A tryptophan in a loop near the N terminus is the most distinctive residue of this site, which also takes in part of a helix and nearby strands. The target is a resolvase/invertase-type recombinase catalytic domain-containing protein from Nocardia, and the binder is a nanobody. Every structure, gain, loss and tie described here is computed rather than measured.

Target sequence: MSAEPDKSKWPKAIGYVRSDLAGDRRTEIDAAIRRRAAGAGYRLMGIVADGPVPDLLPALRRADAVAVITHDLEHVGGSPKSVCGFAALLTVDPADMWCWGYQPDW

Starting nanobody: EVQLVESGGGLVKPGGSLRLSCAASGFTFKLYAMAWFRQAPGKEREFVSKINWEGITDYADSVKGRFTISRDNAKNSLYLQMNSLRAEDTAVYYCARFDYDDGEDSYIWGQGTLVTVSS

Predicted starting complex, target first:
Amino acid sequence: MSAEPDKSKWPKAIGYVRSDLAGDRRTEIDAAIRRRAAGAGYRLMGIVADGPVPDLLPALRRADAVAVITHDLEHVGGSPKSVCGFAALLTVDPADMWCWGYQPDW
Amino acid sequence: EVQLVESGGGLVKPGGSLRLSCAASGFTFKLYAMAWFRQAPGKEREFVSKINWEGITDYADSVKGRFTISRDNAKNSLYLQMNSLRAEDTAVYYCARFDYDDGEDSYIWGQGTLVTVSS
């Protein structure tokens, strides 16, 4: 009988960070993404640095992940729309979340 | 201050049912995964069930098919429906919020509610 949860069954997420926005705060932001993932109930499979947001789709597929976690919307271009077409999106500060398939008003 | 207050425990016969509730306050409930753990006398606290922010659930093998976790974000409440109860389900049941500290899982715990399954 296991005393601790079997995390192999938990849904998976990846983090995303733009290095130019993180600057000297990169270590702090990475740690905050890890805390956000745990608090939301995900296994964090890794943090992807830089690259265009559409490249997150193959990264999610490789990790069998269903969510992207980032510090704030500026990292993904200012709108959840850039991610929500293919994954859930979570932000750290301000803390917020958007389900897969969310369609924001234009 | 973060608070988790369990209720609904009691004495029930084998094969019976109980529904546990956990009232949460002091944090934005909808952002967090929540869990139930239990501790029988003389044993380690053990995982029972988890529900993430989207409603995705997980269960310990020993309770799968008999227990159902749910949440109501509008009421800041977590629930555990326990059916087909057995003597080995006797334990103090704890509501927990998942947390994370310095690379390790951590939890914020409620005070617990006692469930006794006895003839």

Numbering runs sequentially along each chain, without an antibody scheme. Each variant edits the reference, meaning the best binder so far.

## Variant 1: L31W and W53Y

Binder Leu31 in CDR1 rests on target Met97. Binder Trp53 in CDR2 lies against target Ala40, Tyr42, Leu90, Met97 and Cys99, and hydrogen bonds to that tyrosine. Relative to the starting reference, L31W with W53Y is predicted to bind far worse. No reliable complex emerges. Added bulk at 31 or a smaller ring at 53 may spoil the fit around the methionine they share.

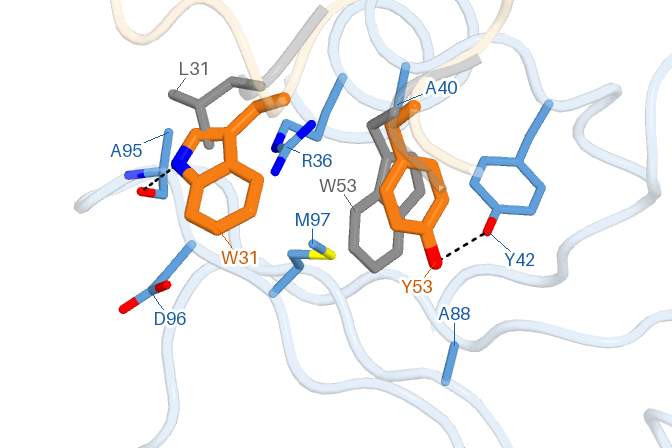
W53Y and L31W near target Tyr42 and Met97, with old side chains gray, new ones orange and target residues blue. Throughout, dashed lines are the polar contacts of just the one model drawn; the text goes by what most predictions agree on, which may be fewer bonds.

## Variant 2: N52D and D58E

In CDR2, Asn52 grazes target Pro11, Ala40, Gly41 and Tyr42, while Asp58 leans on target Lys9. The prediction for N52D with D58E is a gain, and both edits carry forward. Glu58 keeps the lysine contact and hydrogen bonds to target Trp10 and the Asp6 backbone, while binder Phe98 picks up target Pro5. Glutamate's longer reach may help, though Asp52 could also contribute.

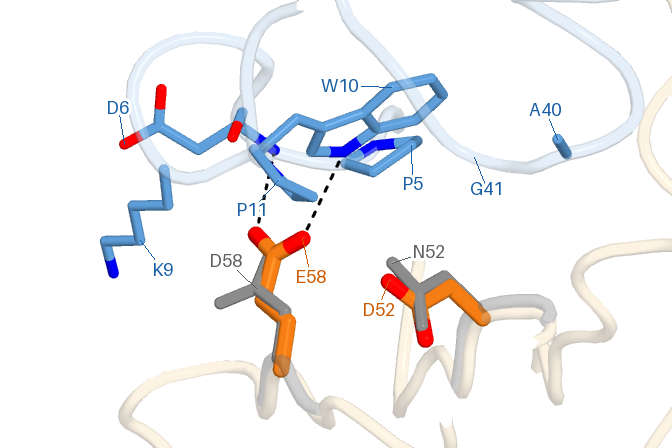
D58E and N52D near target Asp6, Lys9, Trp10 and Pro11.

## Variant 3: K30V and A33S

In CDR1, Lys30 touches target Met97, and Ala33 shares a backbone hydrogen bond with target Gly39. This variant is predicted to engage the target far less strongly than the reference. Both contacts survive, and Ser33 adds a bond to the target's Ala40 backbone. However, binder Trp53 loses packing with target Tyr42, binder Glu58 its bond to target Trp10, and binder Phe98 its contact with target Pro5, suggesting a shifted fit.

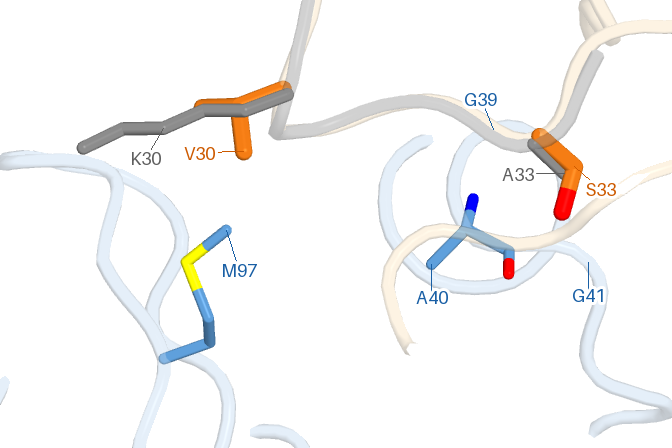
A33S and K30V beside target Gly39, Ala40 and Met97.

## Variant 4: K30R and F98Y

Binder Lys30 meets target Met97, and Phe98 in CDR3 sits against target Pro5 and Trp10. After K30R and F98Y, binding is expected to decrease. Both positions keep their contacts, and Arg30 adds a salt bridge to target Asp96. Binder Phe47 and Glu58 lose hydrogen bonds to the target backbone at Ala3 and Asp6, which may outweigh that addition.

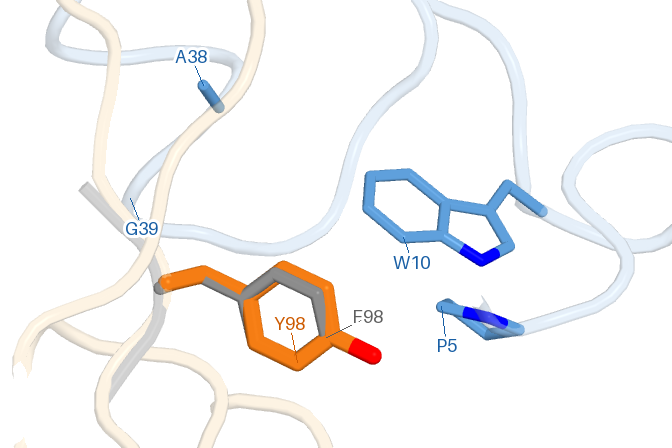
F98Y beside target Pro5 and Trp10.

## Variant 5: E54M and D99I

Glu54 in CDR2 brushes target Tyr42 and Cys99, and Asp99 in CDR3 just reaches target Ala38. E54M with D99I is a large predicted step back from the reference. The binder has no dependable placement. Such light contacts do not explain the loss, although both edits swap an acid for a hydrophobic group.

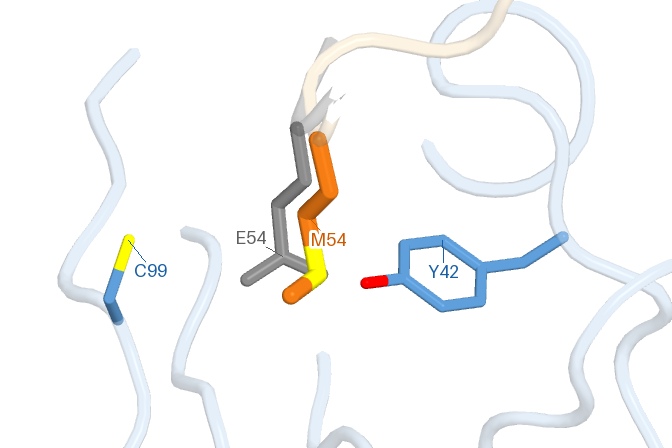
E54M beside target Tyr42 and Cys99.

## Variant 6: Y32P and Y100V

Tyr32 in CDR1 covers target Gly39, and Tyr100 in CDR3 lies along the target helix at Arg34, Arg35 and Ala38. With Y32P and Y100V in place, predicted binding is much weaker than for the reference. The complex is too uncertain to read. Valine probably covers less of the helix, and proline may distort CDR1.

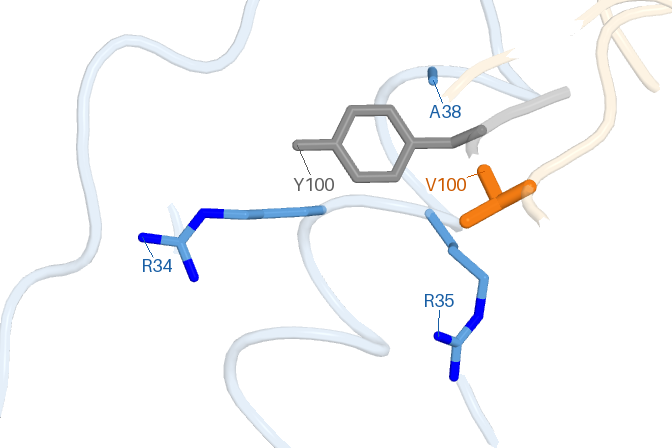
Y100V laid onto the reference pose, with target Arg34, Arg35 and Ala38.

## Variant 7: W53I and F98L

Binder Trp53 occupies the patch around target Tyr42, Leu90 and Met97, while binder Phe98 spans target Pro5 and Trp10. Relative to the reference, W53I with F98L is predicted to bind worse. Ile53 keeps much of the patch but loses target Cys99 and the Tyr42 hydrogen bond, and Leu98 loses target Pro5. CDR1 contacts also rearrange. Smaller aliphatic groups seem to be only partial substitutes for the rings.

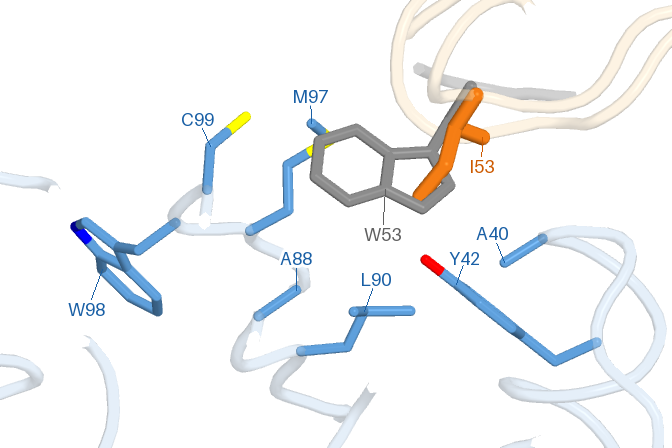
W53I among target Ala40, Tyr42, Leu90, Met97 and Cys99.

## Variant 8: K50M and W53Q

Lys50 in CDR2 lies against target Trp10 and Gly41, hydrogen bonding to the glycine's backbone. Binder Trp53 covers the patch around target Leu90. This variant is predicted to hold the target far less strongly than the reference does. No convincing pose results. Methionine cannot donate lysine's hydrogen bond, and polar glutamine likely suits the largely hydrophobic patch poorly.

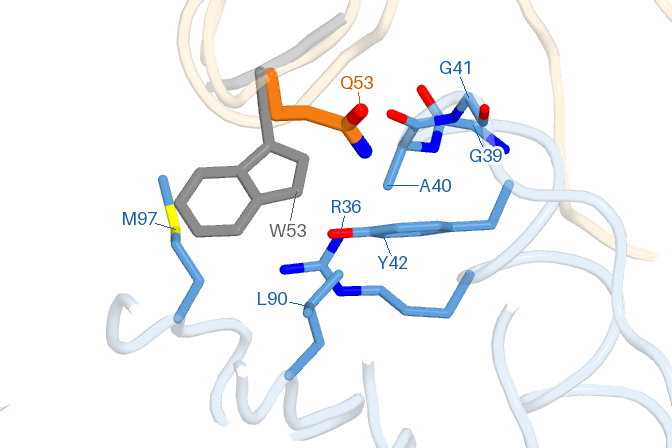
W53Q laid onto the reference pose, with target Tyr42, Leu90 and Met97.

## Variant 9: E54M and D105Y

Binder Glu54 skims target Tyr42 and Cys99, and Asp105 in CDR3 forms a salt bridge with target Lys7. After E54M and D105Y, binding is expected to fall sharply. The new contacts cannot be assigned with confidence. Tyrosine cannot keep the salt bridge, but E54M also appeared in variant 5, so either edit could be responsible.

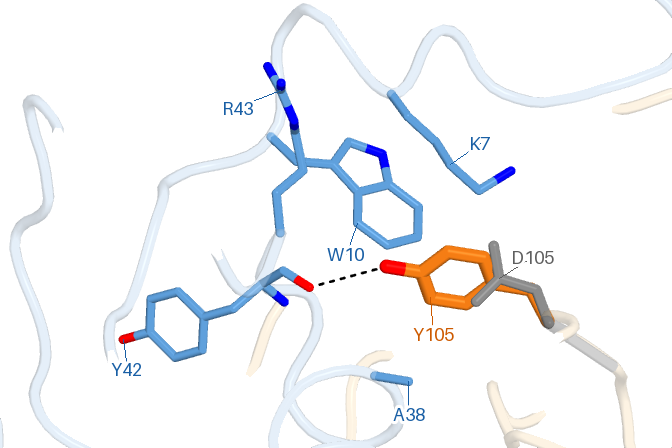
D105Y with target Lys7, Trp10 and Tyr42.

## Variant 10: D52R and F98V

Binder Asp52 lightly touches target Pro11, Ala40 and Gly41, and binder Phe98 rests on target Pro5 and Trp10. D52R with F98V is a large computed regression from the reference. The modelled binder finds no trustworthy position. Arginine may crowd a spot that held small residues, and valine may be too short to replace the ring.

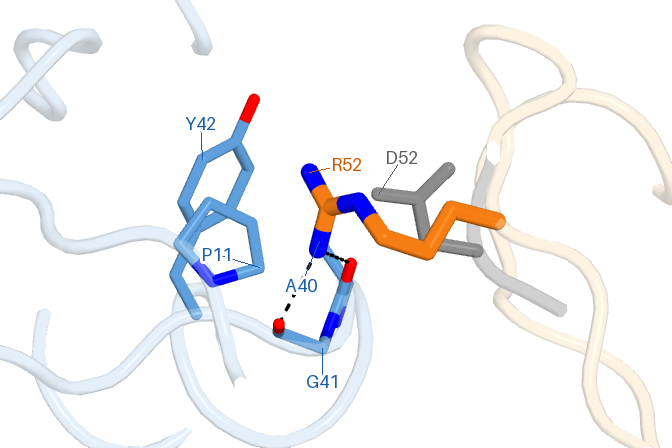
D52R near target Pro11, Ala40, Gly41 and Tyr42.

## Variant 11: F98Y and Y107P

In CDR3, Phe98 contacts target Pro5 and Trp10, and Tyr107 hydrogen bonds to target Glu4. With F98Y and Y107P in place, predicted binding is stronger, and this becomes the reference. Tyr98 keeps the ring contacts, while Pro107 only grazes target Ala3. Binder Leu31 and Tyr100 gain backbone hydrogen bonds to target Arg36 and Arg35, as framework Phe37 and Phe47 give up contacts near the target's N terminus. Since F98Y also featured in the loss of variant 4, proline may be helping the binder settle toward the helix.

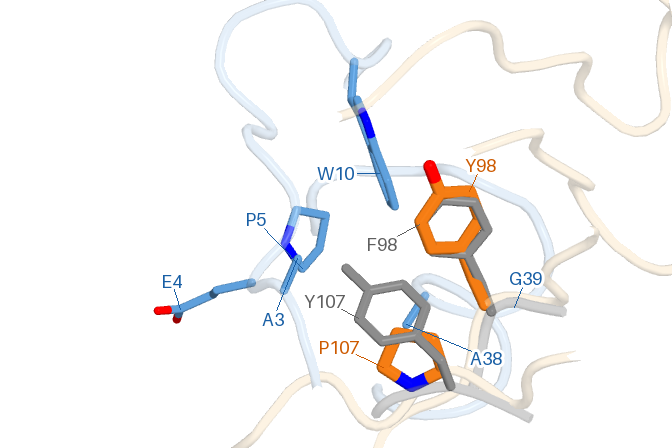
F98Y and Y107P near target Ala3, Glu4, Pro5 and Trp10.

## Variant 12: K30R and I56R

Binder Lys30 touches target Met97, while Ile56 in CDR2 has no lasting contact. Relative to the reference, K30R with I56R is expected to bind about the same, and neither edit is kept here. Arg30 again pairs with target Asp96, and Arg56 reaches target Pro11. The added contacts bring no evident net benefit.

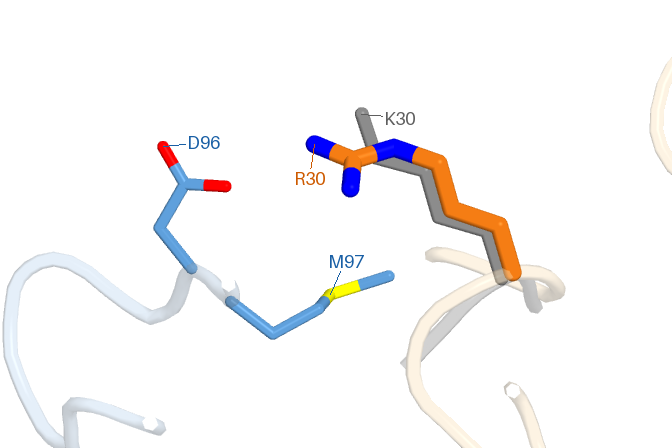
K30R beside target Asp96 and Met97.

## Variant 13: E54Y and D99N

Binder Glu54 is in faint contact with target Tyr42 and Cys99, as is binder Asp99 with target Arg35 and Ala38. The prediction for E54Y with D99N is a large loss. No credible complex forms. Replacing these same acids also went badly in variant 5, suggesting that charge or shape at one or both positions matters.

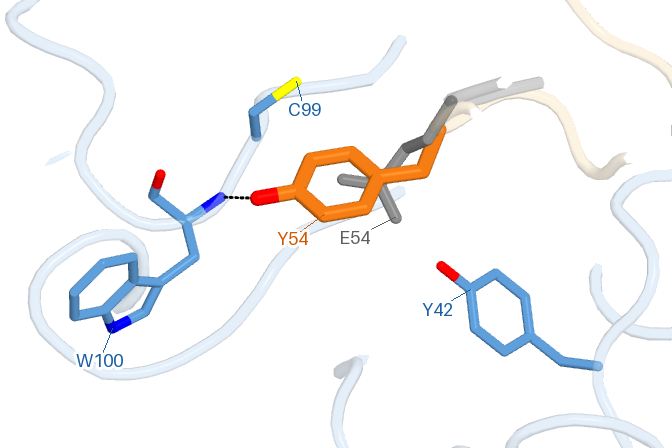
E54Y near target Tyr42, Cys99 and Trp100.

## Variant 14: G55L and I56R

Neither Gly55 nor Ile56 in CDR2 touches the target consistently. This variant is predicted to engage the target more strongly than the reference, and both edits carry forward. Arg56 lies against target Pro11, Leu55 finds no stable partner, and binder Trp53 loses packing with target Tyr42. The contacts do not explain the gain well. Since I56R was part of a tie in variant 12, Leu55 may help by shaping the loop.

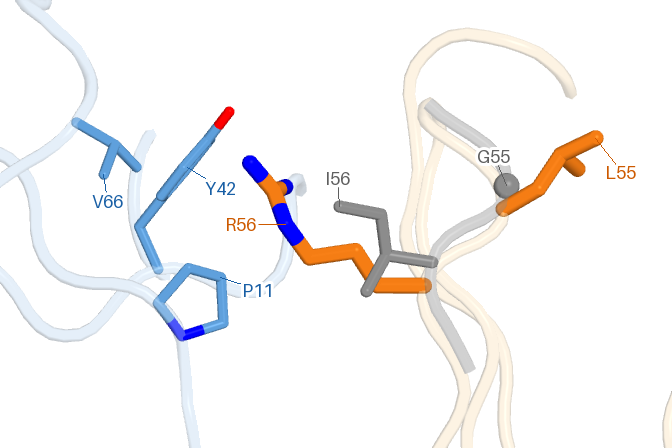
I56R and G55L near target Pro11, Tyr42 and Val66.

## Variant 15: R56I and Y98F

These edits restore starting residues where binder Arg56 meets target Pro11 and binder Tyr98 meets target Pro5 and Trp10. Binding is expected to drop far below that of the reference. Phe98 keeps the ring contacts, but Ile56 loses target Pro11 and binder Asp105 leaves target Pro5. Arginine's reach, the tyrosine hydroxyl or both may steady this interface.

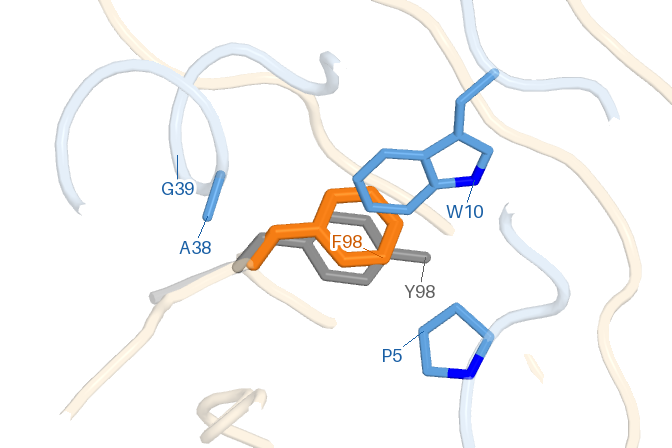
Y98F beside target Pro5, Trp10, Ala38 and Gly39.

## Variant 16: E54D and Y98I

In this reference, binder Glu54 hydrogen bonds to target Tyr42, and binder Tyr98 lies against target Pro5 and Trp10. E54D with Y98I is a large predicted setback. Asp54 loses the hydrogen bond, and binder Ile98 and Asp105 lose target Pro5, although binder Trp53 and Phe37 gain packing. Both replacements may simply be too short.

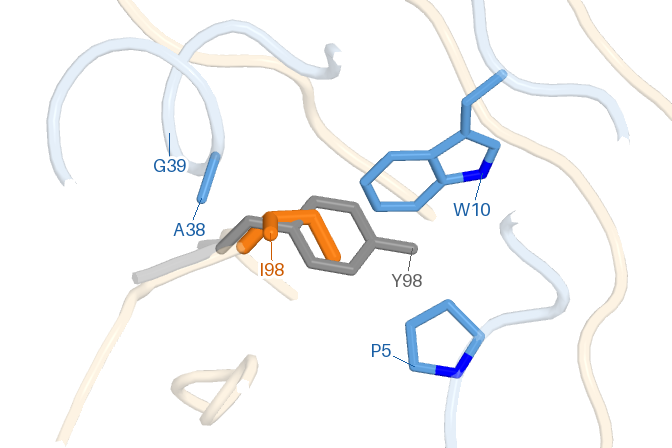
Y98I beside target Pro5 and Trp10.

## Variant 17: E54D and E58A

Binder Glu54 bonds to target Tyr42, and binder Glu58 rests against target Lys9. With E54D and E58A in place, predicted binding is much weaker than for the reference. Asp54 scarcely reaches the tyrosine, and Ala58 has no lasting contact. Extra packing by binder Trp53 apparently cannot compensate. As in variant 16, keeping the charge at 54 may not be enough without glutamate's length.

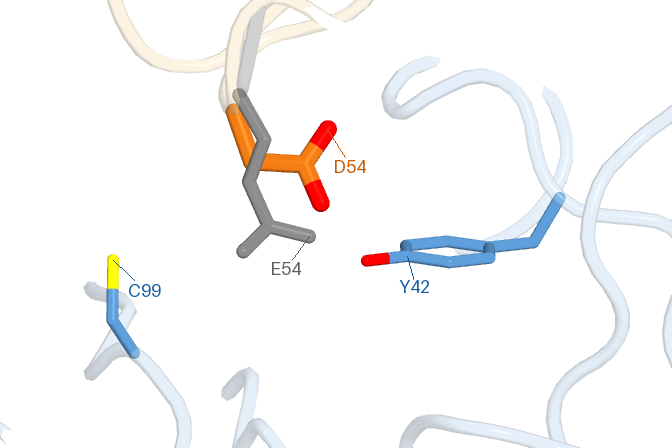
E54D beside target Tyr42 and Cys99.

## The best design and what the target favors

Variant 14 is the best overall and is predicted to bind far better than the start, with a confidently modelled interface. It carries N52D, G55L, I56R, D58E, F98Y and Y107P.

Final sequence: EVQLVESGGGLVKPGGSLRLSCAASGFTFKLYAMAWFRQAPGKEREFVSKIDWELRTEYADSVKGRFTISRDNAKNSLYLQMNSLRAEDTAVYYCARYDYDDGEDSPIWGQGTLVTVSS

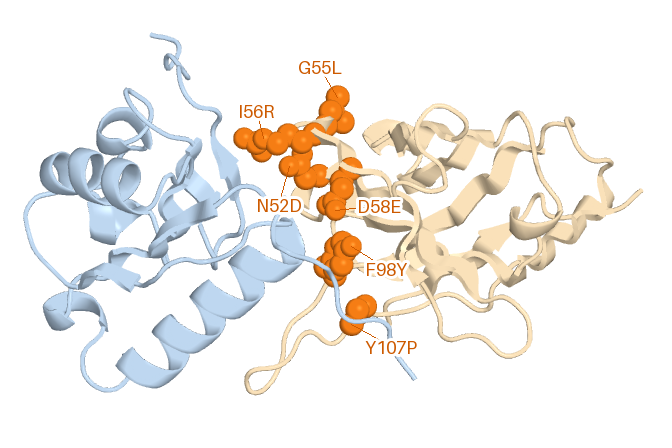
The final complex, with the target pale blue, the binder pale orange and side chains that differ from the start as orange spheres.

Because edits came in pairs, preferences at single positions are inferences. The predictions favor aromatic anchors on the binder: Trp53 on the target's Ala88, Leu90, Met97 and Cys99 patch, Tyr98 against target Pro5 and Trp10, and Tyr100 along the target helix. Binder residues 30 to 33 are best left as they started, covering target Met97 and bonding to the helix through their backbone.

Around these anchors, the predictions favor long charged side chains in CDR2: Lys50 at target Trp10, Glu54 at target Tyr42, Arg56 at target Pro11 and Glu58 at target Lys9. Binder Asp99 and Asp105 pair with target Arg35 and Lys7, while binder Leu55 and Pro107 may help through loop shape. The predictions argue against shrinking the aromatic anchors, shortening or replacing binder Glu54, and trading the binder's interface acids for neutral side chains.